Researcher: The target is a LAGLIDADG homing endonuclease from Bacillales: MIENEEQTDIFNLAIKKLCKLNNISPRKPRFELIDNLVVINIKNHLKDGVDSDCFFLLNLVYQIIGPLGIKFRQQLMLFPNSRRVASIAVSFKKKDYDTLNRNLREGNIPI

The starting design is a 70-residue minibinder: HKLIKADMEVVESRYANDILYWKVFVEEVESGEIFYMYVVFYFENGLLASTDVYDSLTDEEIEAIMNMNA

Co-folded model of the target and the binder:
């Protein structure tokens, strides 16, 4: 949960609700604030490959932030000796995250 | 236990016959090493049912996969 002092994190809650609706743990996507970046870290639970829920959640995030023109970075976090995927991360500026949440709160984005 | 950061970019995307295919460009941030991942998503009844990830796929293999349900 990315905390704004007086405001609900609507996007975080929406993603967690969608997880629940699709039989995905709402704890699978982890939201972190690192400096001025919001990082959405999605843990992979497969030893060999990447589980489908990771890619589902990645695509879900893209479907929301892409049309808004939010600049983002997407990364794999790999184990050091095997190229096995530990997680997938999407990051973008907190400023853009706050704008996203405001637009969701005001009903300006259909999700 | 230290994880390796790598940038990823979907550089090819095809959807046909309830199968979504991605070719993913991967570049390790610190080493600059580049490799590809090939991801295939299998849909059933409009829902994502499973995925496969490959180190490599030839054009012939991709065509065979994409036409599996045709």
């Amino acid at each position: 949960m990315i905390e704004n002092e007086e405001q609900t994190d609507i996007f975080n809650l929406a993603i967690k609700k969608l997880c629940k609706l699709n039989n995905i743990s709402p704890r699978k996507p982890r939201f972190e604030l690192i400096d001025n970046l919001v990082v959405i870290n999605i843990k992979n639970h497969l030893k060999d490959g990447v589980d489908s829920d990771c890619f589902f959640l990645l695509n879900l995030v893209y479907q929301i932030i892409g049309p808004l023109g939010i600049k983002f970075r997407q990364q794999l976090m790999l184990f050091p000796n095997s190229r096995r995927v530990a997680s997938i991360a999407v990051s973008f500026k907190k400023k853009d995250y706050d704008t996203l949440n405001r637009n969701l709160r005001e009903g300006n984005i259909p999700i | 236990h230290k994880l390796i950061k790598a940038d990823m970019e979907v550089v090819e995307s095809r959807y046909a016959n309830d199968i979504l295919y991605w070719k993913v460009f991967v570049e390790e941030v610190e080493s600059g090493e580049i490799f590809y991942m090939y991801v295939v998503f299998y849909f059933e009844n409009g829902l994502l049912a499973s995925t496969d990830v490959y180190d490599s796929l030839t054009d012939e293999e991709i065509e065979a996969i994409m036409n599996m349900n045709a």

How does it sit on the target?

Modeller: The structures and outcomes here are all computed, with no binding measurements behind them. The binder's first strand pairs with a target strand, with I4, A6 and M8 making backbone hydrogen bonds to target L78, L76 and Q74. Binder W22, V39, F41 and V53 gather around F55 on a target helix, while binder D7 and E33 form salt bridges with target R73 and R83.

Researcher: How does the binder variant D7->H fare against the start?

Modeller: It is predicted to fare far worse. Histidine loses the salt bridge to target R73 and the hydrogen bond to Q75, and only grazes the strand. The negative charge probably matters here.

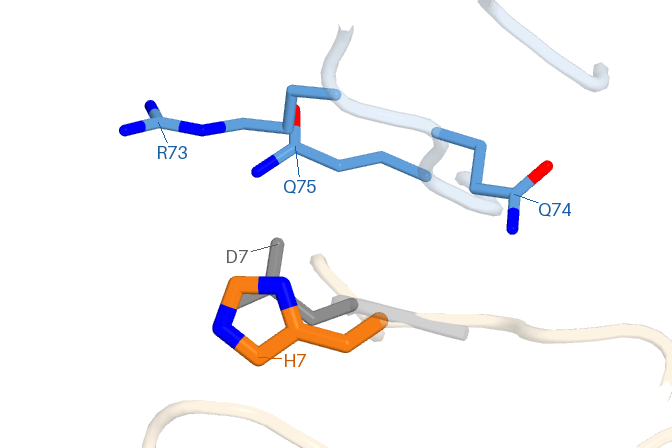
D7->H beside target R73, Q74 and Q75, with the old side chain gray, the new one orange and target residues blue. Throughout, dashed lines are the polar contacts of just the one model drawn; the description keeps to bonds found in a majority of the models.

Researcher: Might F35->W be expected to bind more poorly?

Modeller: No, predicted binding is similar, so the edit is not kept. Phenylalanine lies against target L78 and R83, tryptophan against R83 alone. Either aromatic ring seems adequate.

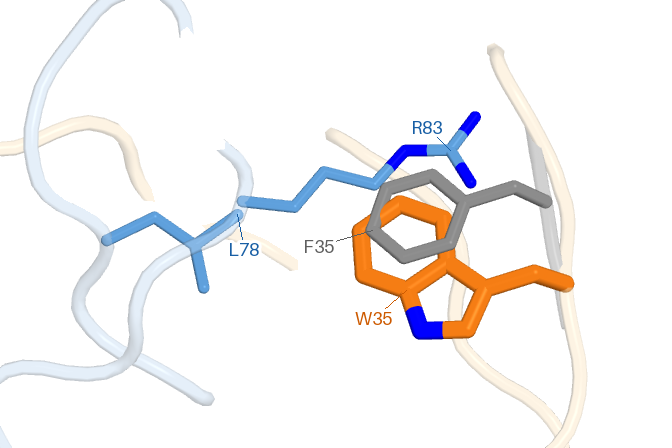
F35->W beside target L78 and R83.

Researcher: Can M8->L out-bind the start?

Modeller: No, the prediction is a tie, and the start stays. Leucine, also hydrophobic, keeps the packing along target Q74, Q75 and L76. An added hydrogen bond from its backbone to Q74 brings no evident gain.

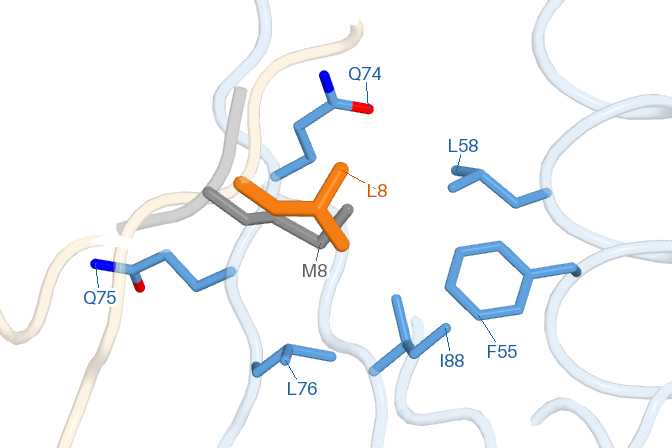
M8->L among target F55, L58, Q74, Q75 and L76.

Researcher: Is predicted binding up, down or flat after T51->Y?

Modeller: Far down. Threonine hydrogen-bonds to the backbone of target V50 and rests on S52. Tyrosine loses that bond and lies against target D51 and S52. Although contacts appear elsewhere, the ring may be too bulky here.

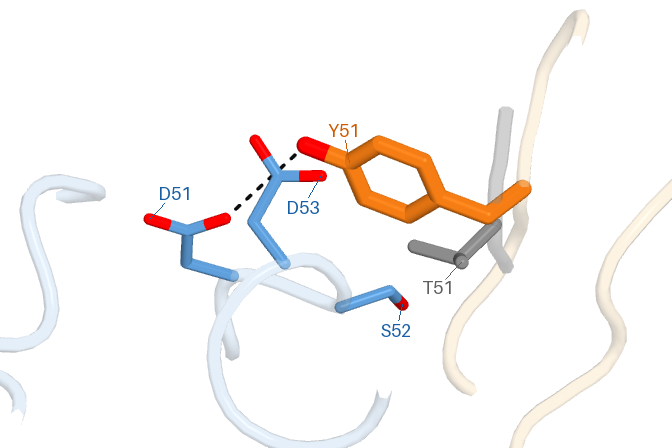
T51->Y near target D51, S52 and D53, with the old binder laid onto the new pose.

Researcher: Does L3->T + E28->I + M37->L make a weaker binder?

Modeller: Yes, it is modelled as weaker. Threonine keeps target M77 and L78 but loses leucine's hydrophobic contacts with F79 and A86. The other two positions only skim the target before and after. That suggests position 3, though no variant isolates it.

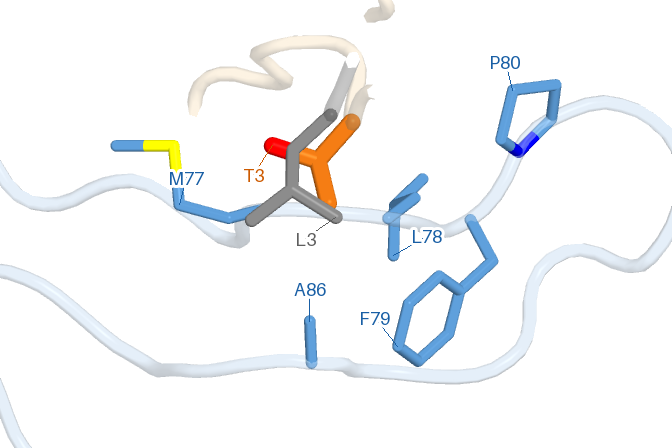
L3->T near target M77, L78, F79 and A86.

Researcher: After E28->Q + E33->D + F35->V, does the binder attach better?

Modeller: No, it is expected to attach far less well. Glutamine settles against target L78, but the shorter aspartate loses the bridge to R83, and valine has no lasting hold on either. The blame cannot be divided among the edits.

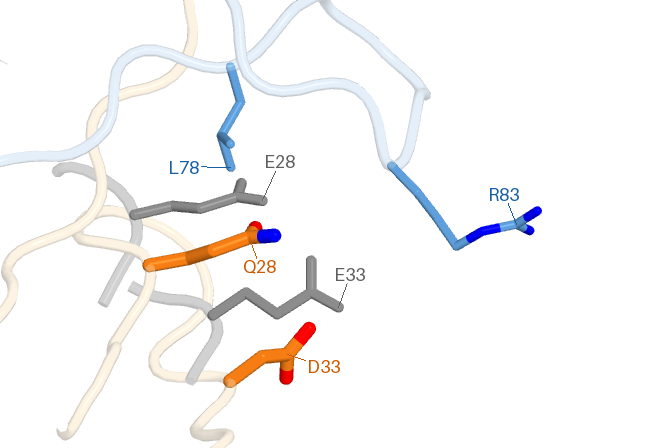
E28->Q and E33->D near target L78 and R83.

Researcher: How does F35->E fare?

Modeller: Far worse, by prediction. Packing against target L78 and R83 gives way to a salt bridge with R83. Since tryptophan is tolerated, a broad ring apparently suits this spot better than a complementary charge.

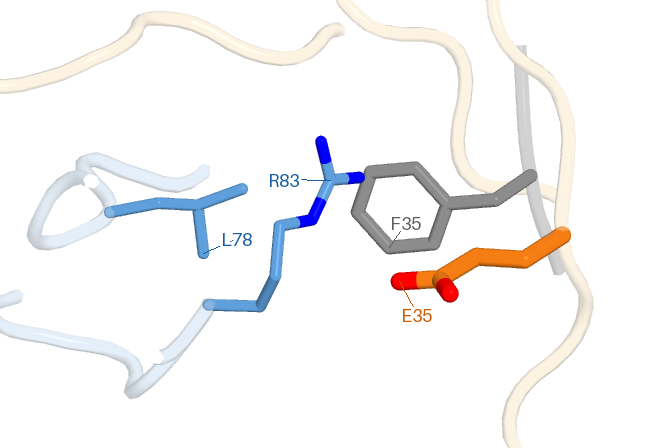
F35->E beside target L78 and R83.

Researcher: Might L48->Y bind more poorly?

Modeller: No, it is predicted to bind better and becomes the best design so far. Leucine touches target S52, whereas tyrosine reaches N22 and F56 and hydrogen-bonds to D53. A ring with a hydroxyl plausibly suits this partly aromatic, partly polar patch. Binder V10 and W22 also gain contact with target Y62.

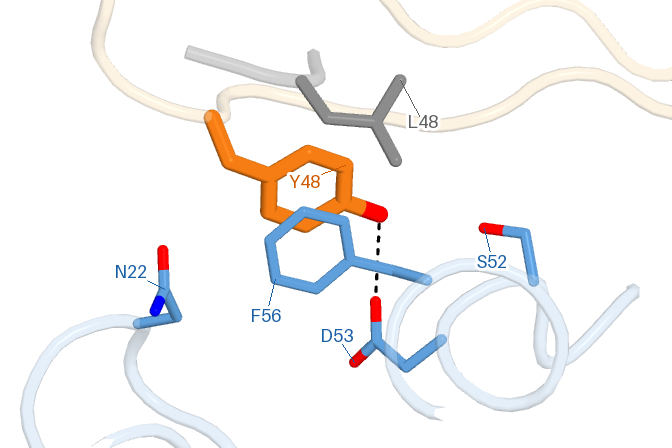
L48->Y among target N22, S52, D53 and F56.

Researcher: With Y48 in place, can M8->L out-bind the best design so far?

Modeller: Yes, in the prediction it can, and it is carried forward. Leucine trades contact with target L58 for Q75 and adds a hydrogen bond from its backbone to Q74. Binder Y48 also gains a bond to the backbone of target S52. Given the earlier tie, the benefit seems to depend on context.

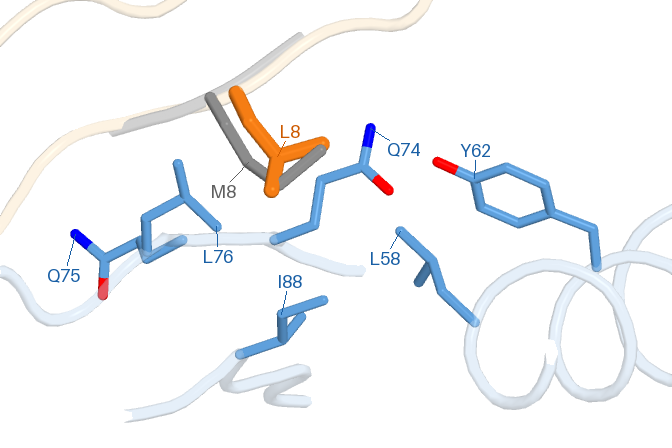
M8->L among target L58, Y62, Q74, Q75 and L76.

Researcher: Up, down or flat: binding after I4->S?

Modeller: Computed binding is sharply down. Serine retains the backbone pairing with target L78 but loses isoleucine's packing against L78 and P80. The pairing seems to need hydrophobic support.

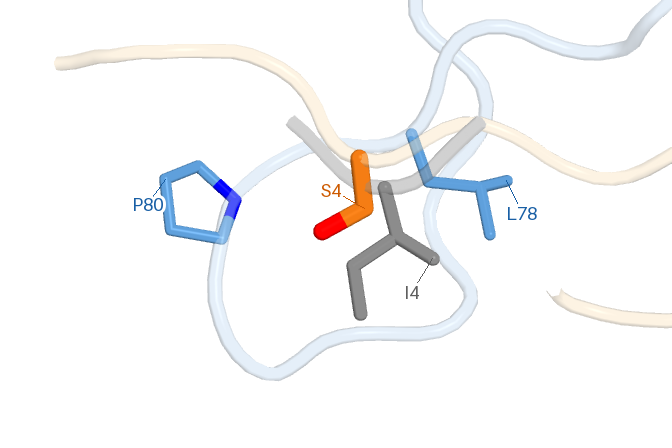
I4->S beside target L78 and P80.

Researcher: Does Y48->V weaken the binder?

Modeller: Yes, predicted binding is much weaker. Valine still touches target F56 but loses N22 and the hydrogen bond to the S52 backbone, probably for lack of reach and a hydroxyl. Binder F41 and F43 also lose target F56.

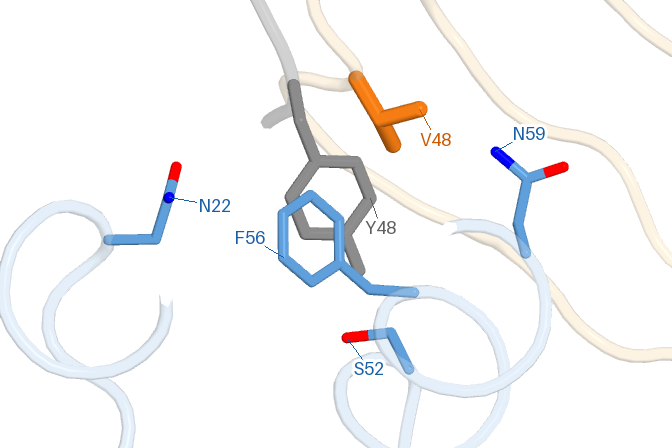
Y48->V among target N22, S52, F56 and N59.

Researcher: Does the binder attach better after V39->S?

Modeller: No, it is modelled as attaching far less well. Both residues touch target F55, but a polar hydroxyl is probably a poor partner for that ring. Binder V10 and W22 also lose target Y62.

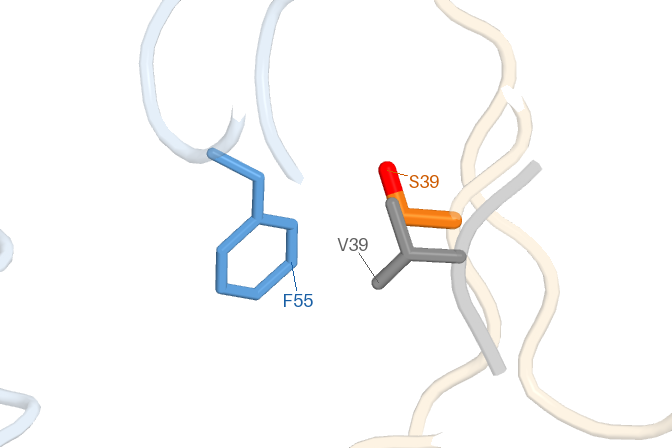
V39->S beside target F55.

Researcher: How does Y48->E compare with the best design so far?

Modeller: It is predicted to be far worse. Glutamate's backbone hydrogen-bonds to target N22, but the packing against N22 and F56 and the bond to S52 disappear. Polarity alone seems no substitute for the ring.

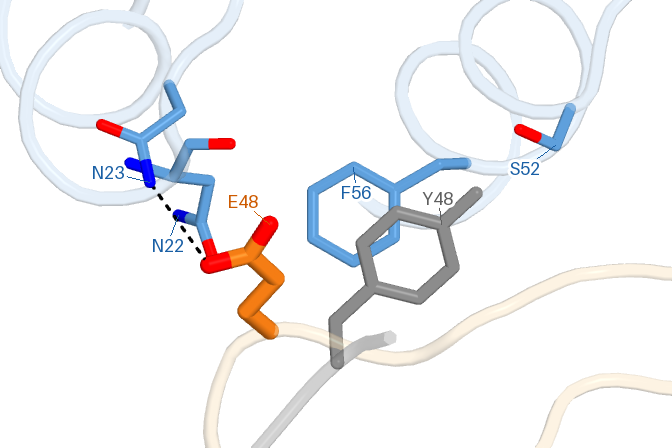
Y48->E among target N22, N23, S52 and F56.

Researcher: Might F41->W bind more poorly?

Modeller: Yes, much poorer binding is expected. Both rings contact target F55 and F56, but binder Y48 loses its hold on target F56 and the S52 backbone. The larger ring may crowd the tyrosine.

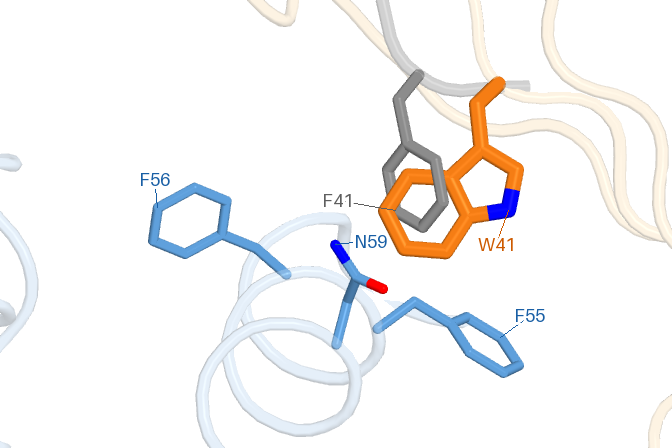
F41->W beside target F55, F56 and N59.

Researcher: Can K5->P + L8->M + T51->G out-bind the best design so far?

Modeller: Yes, it is predicted to, and all three edits are kept. Proline touches target M77 as lysine does. The restored methionine holds the strand contacts and adds target F55 and L58. Glycine gives up threonine's packing against target S52 but hydrogen-bonds to it through its own backbone. A closer fit is plausible, but no single edit can take the credit.

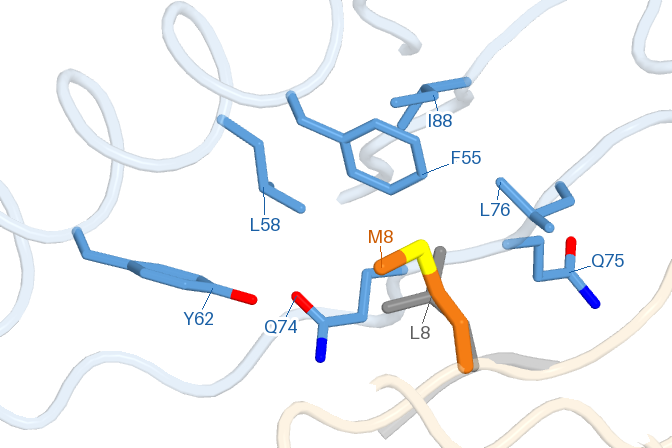
L8->M among target F55, L58, Q74, Q75 and L76.

Researcher: Is binding up, down or flat after E28->L?

Modeller: About flat in the prediction, so glutamate stays. Both side chains rest against target L78, while binder I4 and A6 lose their packing there, perhaps offsetting any hydrophobic gain.

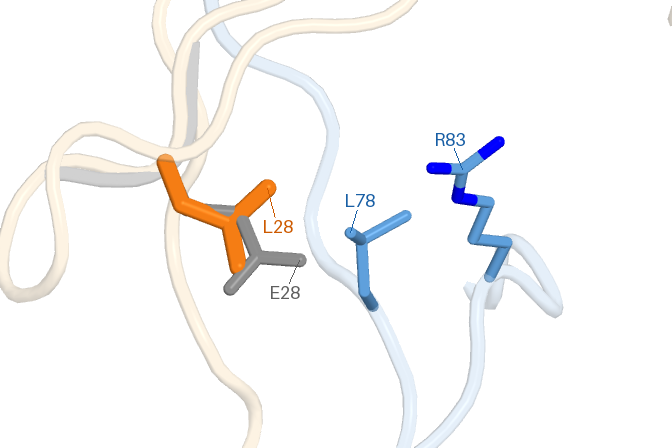
E28->L near target L78 and R83.

Researcher: Does I4->F + D7->Q + M8->H make a weaker binder?

Modeller: Yes, far weaker by prediction. Phenylalanine keeps the backbone bond to target L78 but packs only against P80. Glutamine loses the bridge to target R73 and the bond to Q75. Histidine loses target F55, L58 and the hydrogen bonds to Q74. The lost charge echoes D7->H, though any of the three could contribute.

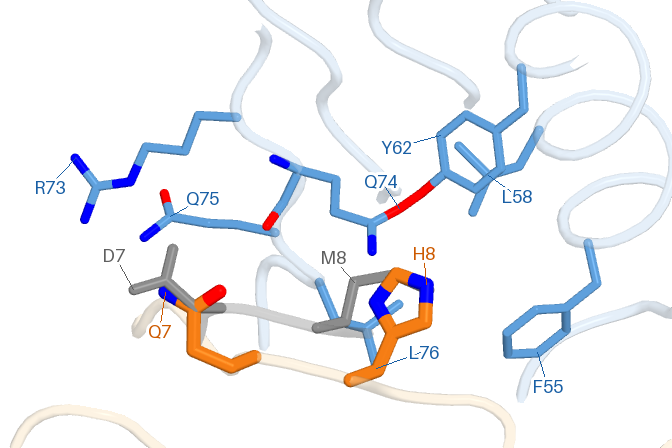
M8->H and D7->Q near target F55, L58, R73, Q74 and Q75.

Researcher: Which design is best overall?

Modeller: The one carrying K5->P + L48->Y + T51->G, with methionine back at position 8. It is predicted to bind far better than the start, and its interface is modelled with confidence. Its sequence is: HKLIPADMEVVESRYANDILYWKVFVEEVESGEIFYMYVVFYFENGLYASGDVYDSLTDEEIEAIMNMNA

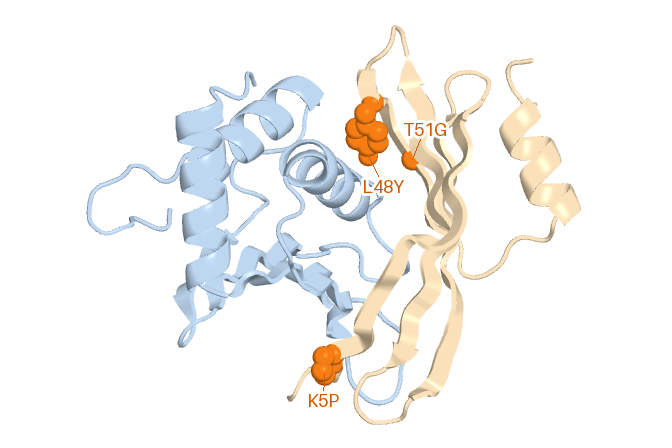
The whole final complex, with the target pale blue, the binder pale orange and side chains that differ from the start as orange spheres.

Researcher: What does this target want from a binder?

Modeller: The predictions favor a strand paired with target Q74 to L78, carrying a hydrophobic isoleucine at binder position 4, aspartate at 7 facing target R73, and methionine or leucine at 8. Against target F55 and F56, they favor valine at 39, phenylalanine at 41 and tyrosine at 48, which offers both packing and hydrogen bonds. Position 35 does best with an aromatic ring beside target R83. Binder L3, P5, E33 and G51 have support only from combined edits.

They disfavor removing the charge at 7, serine at 4 or 39, losing the ring at 35 or 48, and extra bulk at 41 or 51.